Interviewer: The target is large ribosomal subunit protein bL17, from Pseudomonadota.

Its sequence is MRHRCALRKLNRSSSHRLLMLRNMSNSLIEHEVIKTTLPKAKELRKFIEPVITLGKEGSLSNKRLAFNKLRNRGNVIKLFAELGPRYNERPGGYIRILKFGFRKSDNAPMALVELVDRPNLDLSDSDQMKS

The starting minibinder is QELAPKEELEEFVKSVNYDNFSEEIYNSPEGKELRKQVEKIKREGRMSKKDFKKLKDLYDEIAKEFNDNMFSGEGLEKFERERERERERKEFRQ

Backbone model:
């Protein structure tokens, strides 16, 4: 028995894929947690981890590269002001991907993608979650 | 005519960030055209694939200009001031 496999190429243009990864990256930088499918989460990790590494050194070339990837001045500012310093002592692995159920329409595995090295949220996130 | 996928149009509109624009770029013919077409997508929810490709190409050219301007001369000084302000915001209070 033989079935055509969809691994050749996703059903989106390369332009659409880049746009999606850029938007997801900007959402992740801004909110520090997002929900997406597991395959997209893995692609996002490959896209965003080099970007976060750029934020660890504030050279002009790194800033230009980061902006070229994100096209978002506010998030590039956050990248160099906050995220780079936050992860300066971590050699990589700035994101965690957690399983998050399945999408009803096509059973796609879903994932929660979050930045690591936030304050431990298990017990002490109350001060900032006021409203 | 063949329409661009609605999801892709929504993704594009989300990606456009006018905070990147200098006043000069925002009021340029290219900036005005971009804003006009983005508002058209928001209003109508549809656009042909041909027109959408032109719009994406237009934004790519504007974004290149942002990168060049943001990280040279005055732009770089402004970026560094905003980075310092963002660090100060993280402190909130002492």
């Amino acid at each position: 028995m033989r079935h055509r496999c969809a691994l050749r190429k996703l059903n989106r243009s390369s332009s659409h894929r880049l746009l999606m990864l850029r938007n997801m990256s900007n959402s992740l930088i801004e909110h520090e947690v997002i929900k997406t499918t597991l395959p997209k989460a893995k692609e996002l990790r490959k896209f965003i981890e080099p970007v976060i590494t750029l934020g660890k050194e504030g050279s002009l070339s790194n800033k230009r590269l980061a902006f070229n990837k994100l096209r978002n001045r506010g998030n590039v500012i956050k990248l160099f002001a906050e995220l780079g310093p936050r992860y300066n002592e971590r050699p990589g692995g700035y994101i965690r991907i957690l399983k998050f159920g399945f999408r009803k329409s096509d059973n796609a595995p879903m994932a929660l993608v979050e930045l690591v090295d936030r304050p431990n949220l298990d017990l002490s996130d109350s001060d900032q979650m006021k409203s | 005519q063949e329409l661009a996928p609605k999801e892709e149009l929504e993704e594009f509109v989300k990606s456009v960030n006018y905070d990147n624009f200098s006043e000069e770029i925002y009021n340029s013919p290219e900036g005005k055209e971009l804003r006009k077409q983005v508002e058209k997508i928001k209003r109508e929810g549809r656009m042909s694939k041909k027109d959408f490709k032109k719009l994406k190409d237009l934004y790519d050219e504007i974004a290149k200009e942002f990168n060049d301007n943001m990280f040279s001369g005055e732009g770089l000084e402004k970026f560094e001031r905003e980075r310092e302000r963002e660090r100060e915001r993280k402190e909130f209070r002492q």

Designer: Every structure and binding effect here is computed, not measured.

Interviewer: Suppose someone swaps E86Y into the binder. Is that a predicted upgrade?

Designer: Yes, an upgrade, and it becomes the running best. In helix 5, binder E86 lies against target I77 and A81, close to the like charge of target E82. Tyrosine keeps those nonpolar contacts, reaches target K78 and hydrogen-bonds to target E82, which also gains a salt bridge from binder K90. Less repulsion and broader contact probably both contribute.

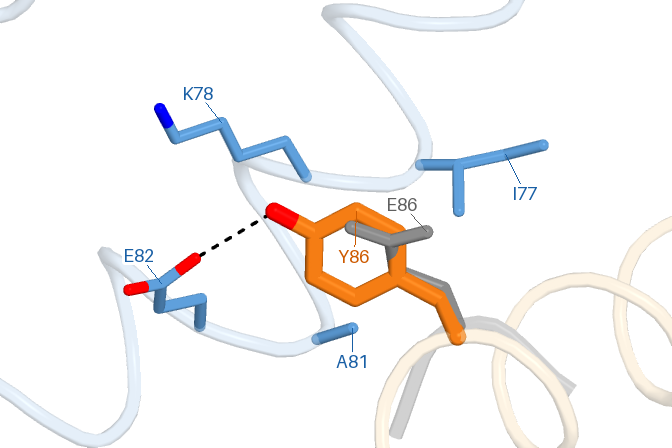
E86Y, with the old side chain gray, the new one orange, and target I77, K78, A81 and E82 blue. These views use one predicted model apiece and draw its polar contacts as dashes; the description keeps to bonds found in a majority of the models.

Interviewer: Does F12V weaken or strengthen predicted binding?

Designer: It weakens it in the model. Both side chains touch target L19 from helix 1, but the smaller valine presumably covers that leucine less fully. A new contact between binder Y59 and target R71 does not make up the difference.

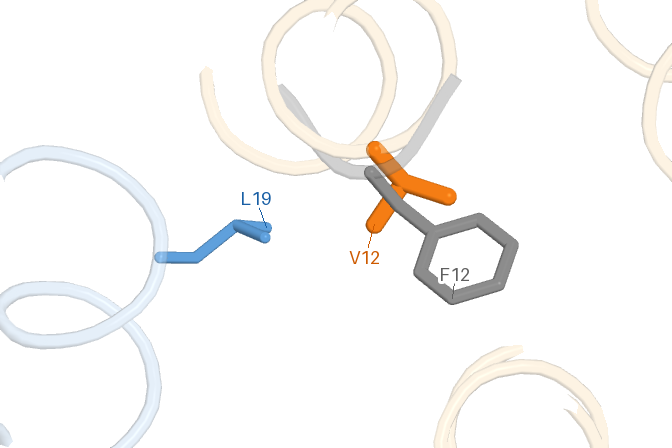
F12V beside target L19.

Interviewer: Rate E7I: helps, hurts, or neutral?

Designer: It is predicted to hurt. Binder E7, in helix 1, only grazes target H16. Isoleucine settles against that histidine, but binder E11 loses contact with target L19. The local gain may come at the expense of the neighboring turn's fit.

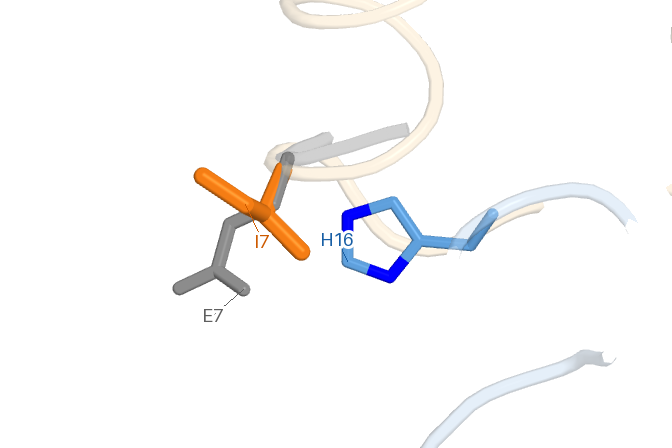
E7I beside target H16.

Interviewer: Would swapping in D60I be an upgrade?

Designer: No, a large predicted downgrade. Binder D60, in helix 4, forms a salt bridge with target R71, and isoleucine has no charge to offer that arginine. This is the likely cause, though the variant's placement on the target is too uncertain to describe its contacts.

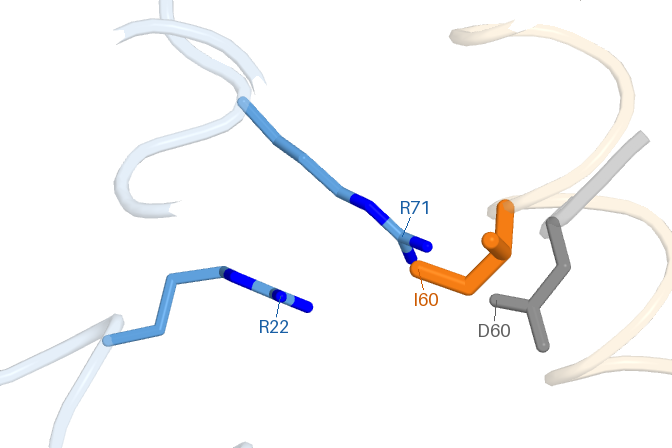
The D60I variant laid onto the earlier design's pose, with target R22 and R71.

Interviewer: Is E8L expected to weaken or strengthen binding?

Designer: Neither; the prediction is steady, so E8 stays. This helix 1 glutamate rests on target H16 and hydrogen-bonds to target S15. Leucine gives up the hydrogen bond but keeps the histidine contact, which binder E7 now shares. The added contact may offset the loss.

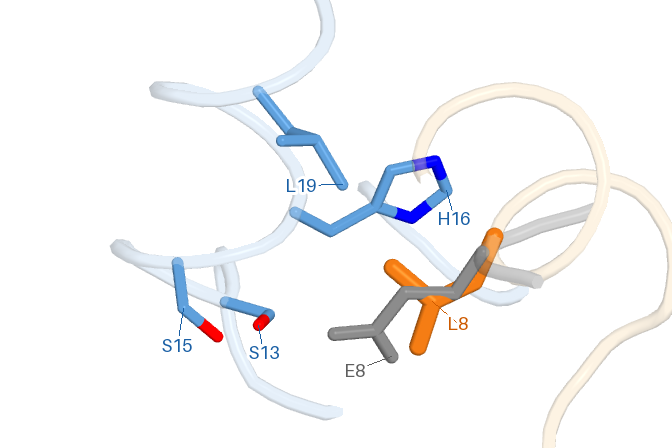
E8L with target S13, S15, H16 and L19.

Interviewer: How does K14H rate: helpful, harmful, or neutral?

Designer: Neutral in the prediction, and it is not kept. The helix 1 lysine just brushes target N23, while histidine sits against it. Closer contact at this polar spot brings no evident benefit.

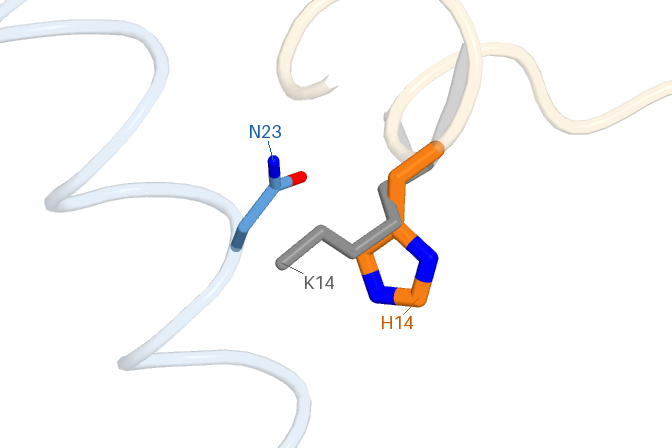
K14H beside target N23.

Interviewer: Suppose the replacement is E8K. Is that an upgrade?

Designer: No, the model gives a large downgrade. Lysine holds neither of the glutamate's contacts with target S15 and H16, and the binder shifts. Binder D60 loses its salt bridge to target R71, and binder N20 loses its contact with target N72 and its hydrogen bond to the backbone of target R73. Since uncharged leucine is tolerated here, the trouble seems to be adding positive charge more than removing negative charge.

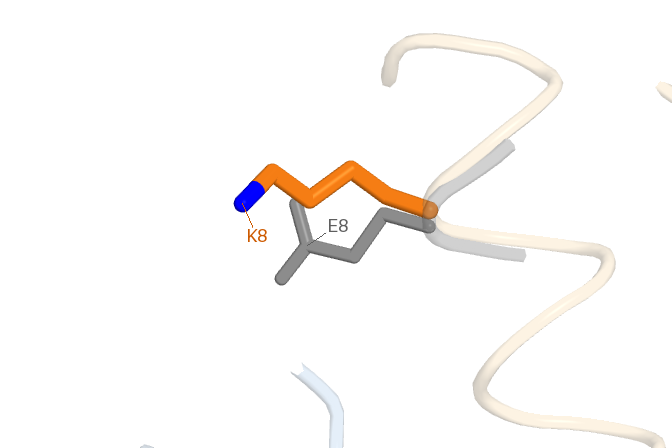
E8K, with the old binder laid onto the new pose and no target residue near enough to draw.

Interviewer: Does R83V weaken or strengthen modelled binding?

Designer: It is predicted to strengthen it, and joins E86Y in the running best. Binder R83, in helix 5, touches target F80 and A81 but brings positive charge near target K63. Valine removes that charge and nestles against target I77 and A81, while binder R87 gains a hydrogen bond to the backbone of target F80. A compact nonpolar group appears to suit this patch.

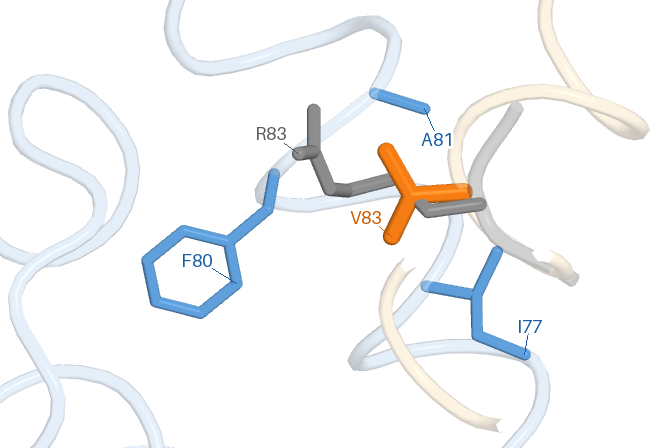
R83V with target I77, F80 and A81.

Interviewer: Rate the binder's E82D: helps, hurts, or neutral?

Designer: Neutral, as computed, so glutamate stays. The shorter aspartate keeps the salt bridge from helix 5 to target R73 but no longer reaches target I77. That suggests this residue's contact with the isoleucine is dispensable.

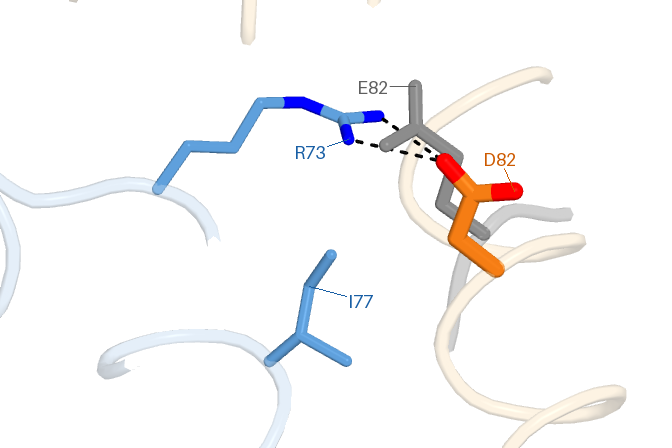
E82D with target R73 and I77.

Interviewer: If someone swaps in F66A, is that an upgrade?

Designer: Yes, a predicted upgrade, carried forward with E86Y and R83V. Binder F66, in helix 4, leans on target F67, whereas alanine scarcely reaches it. The contacts do not explain why giving up an aromatic pairing helps.

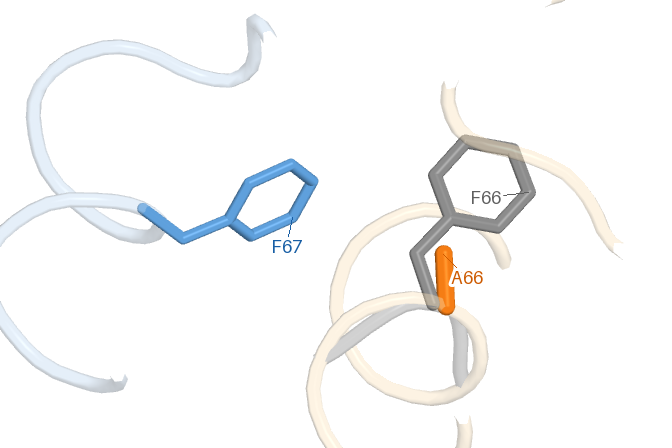
F66A beside target F67.

Interviewer: Does the model have D60W weakening or strengthening binding?

Designer: Predicted binding weakens greatly. Tryptophan loses the salt bridge to target R71 and finds no stable contact of its own. Binder A63 also leaves that arginine, and hydrogen bonds vanish from binder E8 to target S15 and from binder N67 to the backbone of target R64. With isoleucine also faring badly, the likeliest reading is that this site needs the acid.

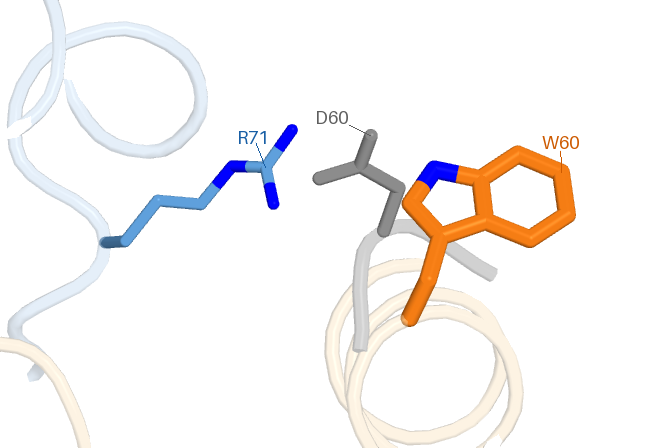
D60W beside target R71.

Interviewer: Does E91R help, hurt, or come out neutral?

Designer: It comes out neutral in the model and is not adopted. Neither side chain makes lasting contact with the target from this spot late in helix 5, which probably explains why reversing the charge matters so little.

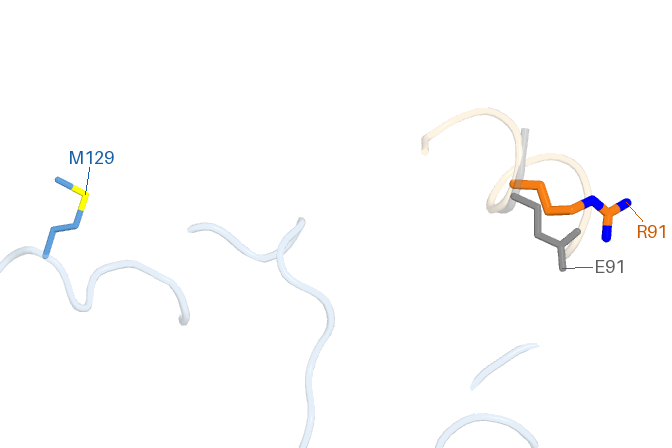
E91R with target M129.

Interviewer: Suppose R93Y goes in. Would that be an upgrade?

Designer: No, the prediction is more of a wash, and R93 stays. In the binder's terminal loop, neither arginine nor tyrosine engages the target consistently, so the ring seems to have nothing to add.

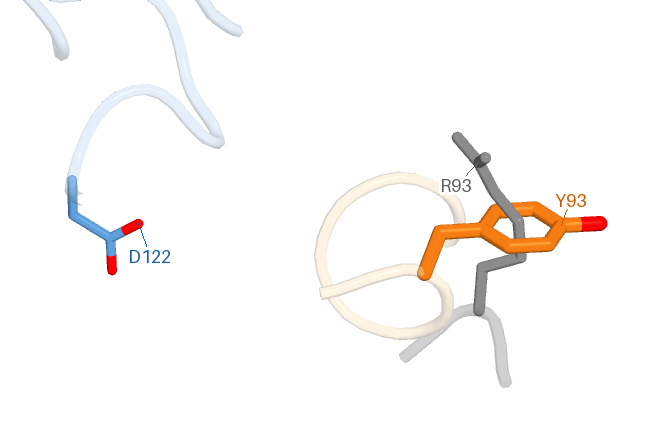
R93Y with target D122.

Interviewer: Does Y86R weaken or strengthen computed binding?

Designer: Neither; it is predicted to hold steady, and tyrosine remains. Arginine covers the same target residues, I77, K78, A81 and E82, and turns the hydrogen bond with that glutamate into a salt bridge. However, its charge sits near target K78, and binder R87 loses a hydrogen bond to the backbone of target A81. These effects may cancel.

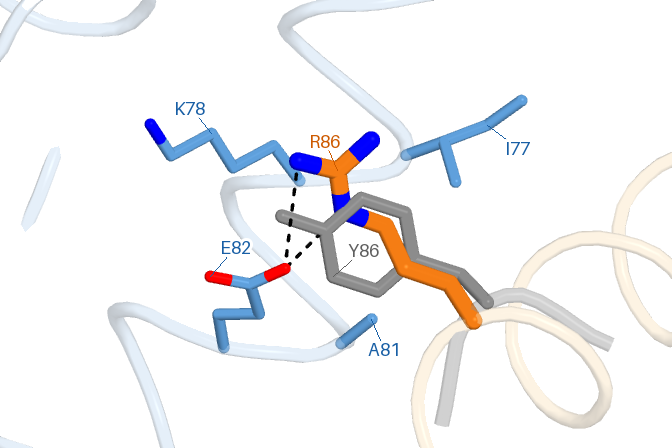
Y86R with target I77, K78, A81 and E82.

Interviewer: Rate the binder's K78E: helps, hurts, or neutral?

Designer: Neutral by prediction, so it is left out. The helix 5 lysine sits near the like charge of target R73. Glutamate removes that pairing but hardly meets the arginine and forms no salt bridge. The position may be too peripheral for its charge to count.

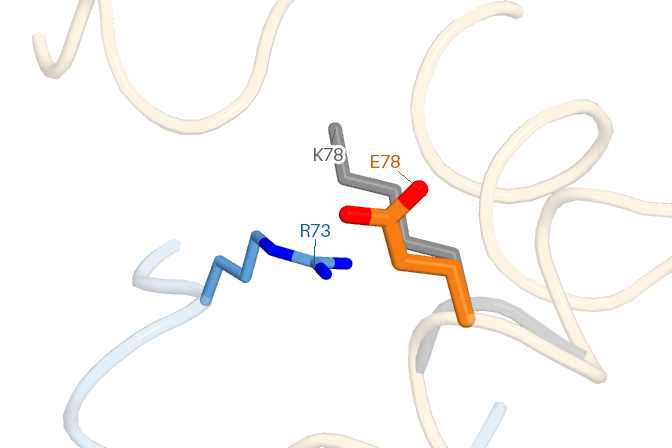
K78E beside target R73.

Interviewer: Would swapping in K90R be an upgrade?

Designer: No, a computed wash, and lysine stays. In the running best, binder K90 rests against target E82 from helix 5. Arginine keeps that contact and adds a salt bridge, but also approaches target R86, so repulsion may offset the attraction.

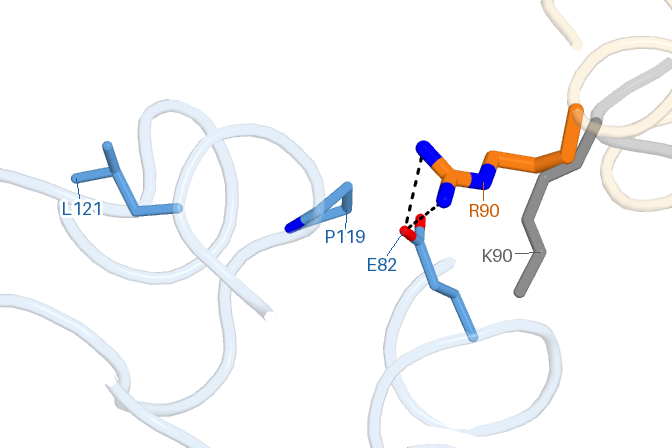
K90R with target E82, P119 and L121.

Interviewer: Is Y86W predicted to weaken or strengthen binding?

Designer: Neither; modelled binding is steady, and tyrosine is retained. Tryptophan still lies against target I77, K78 and A81 and hydrogen-bonds to target E82, though it no longer rests on that glutamate. Tyrosine, arginine and tryptophan seem to fill a similar role, each offering a broad surface and a hydrogen-bond donor.

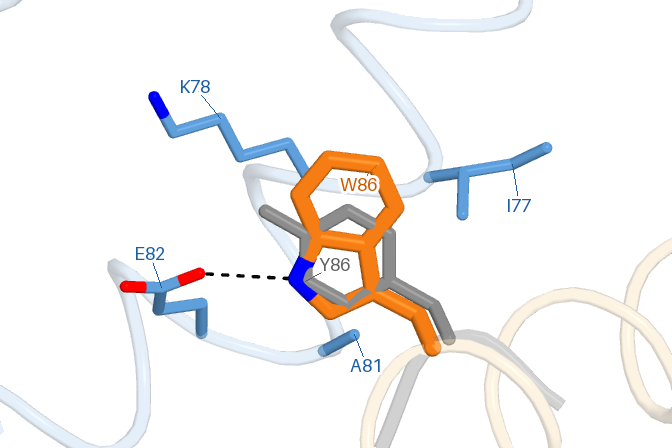
Y86W with target I77, K78, A81 and E82.

Interviewer: Which design is best overall?

Designer: The one carrying F66A, R83V and E86Y, which is predicted to bind far better than the start.

Its sequence is QELAPKEELEEFVKSVNYDNFSEEIYNSPEGKELRKQVEKIKREGRMSKKDFKKLKDLYDEIAKEANDNMFSGEGLEKFEREVERYRERKEFRQ

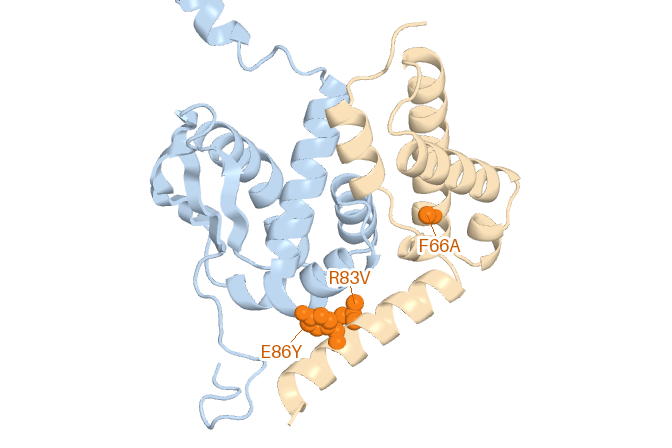
The whole final complex, with the target pale blue, the binder pale orange, and the side chains changed by F66A, R83V and E86Y as orange spheres.

Interviewer: What does this target want from a binder?

Designer: The predictions favor an acid at binder position 60, paired with target R71. In helix 5, they favor a compact nonpolar residue at 83, against target I77 and A81, and a large side chain at 86 that covers the same patch while donating a hydrogen bond to target E82. In helix 1, they prefer phenylalanine to valine at 12, against target L19, and accept glutamate or leucine at 8, against target H16. Alanine is preferred to phenylalanine at 66, and either acid serves at 82, opposite target R73.

The modelled interface also rests on binder F71 against target L60, K63, R64 and F67, binder F79 against target K63, V76 and I77, and hydrogen bonds from binder E11, N20 and N67, although no variant tests those positions.

The predictions argue against bulky nonpolar residues at binder position 60, lysine at 8 and isoleucine at 7, and against restoring arginine at 83 or glutamate at 86, each of which faces a like charge on the target.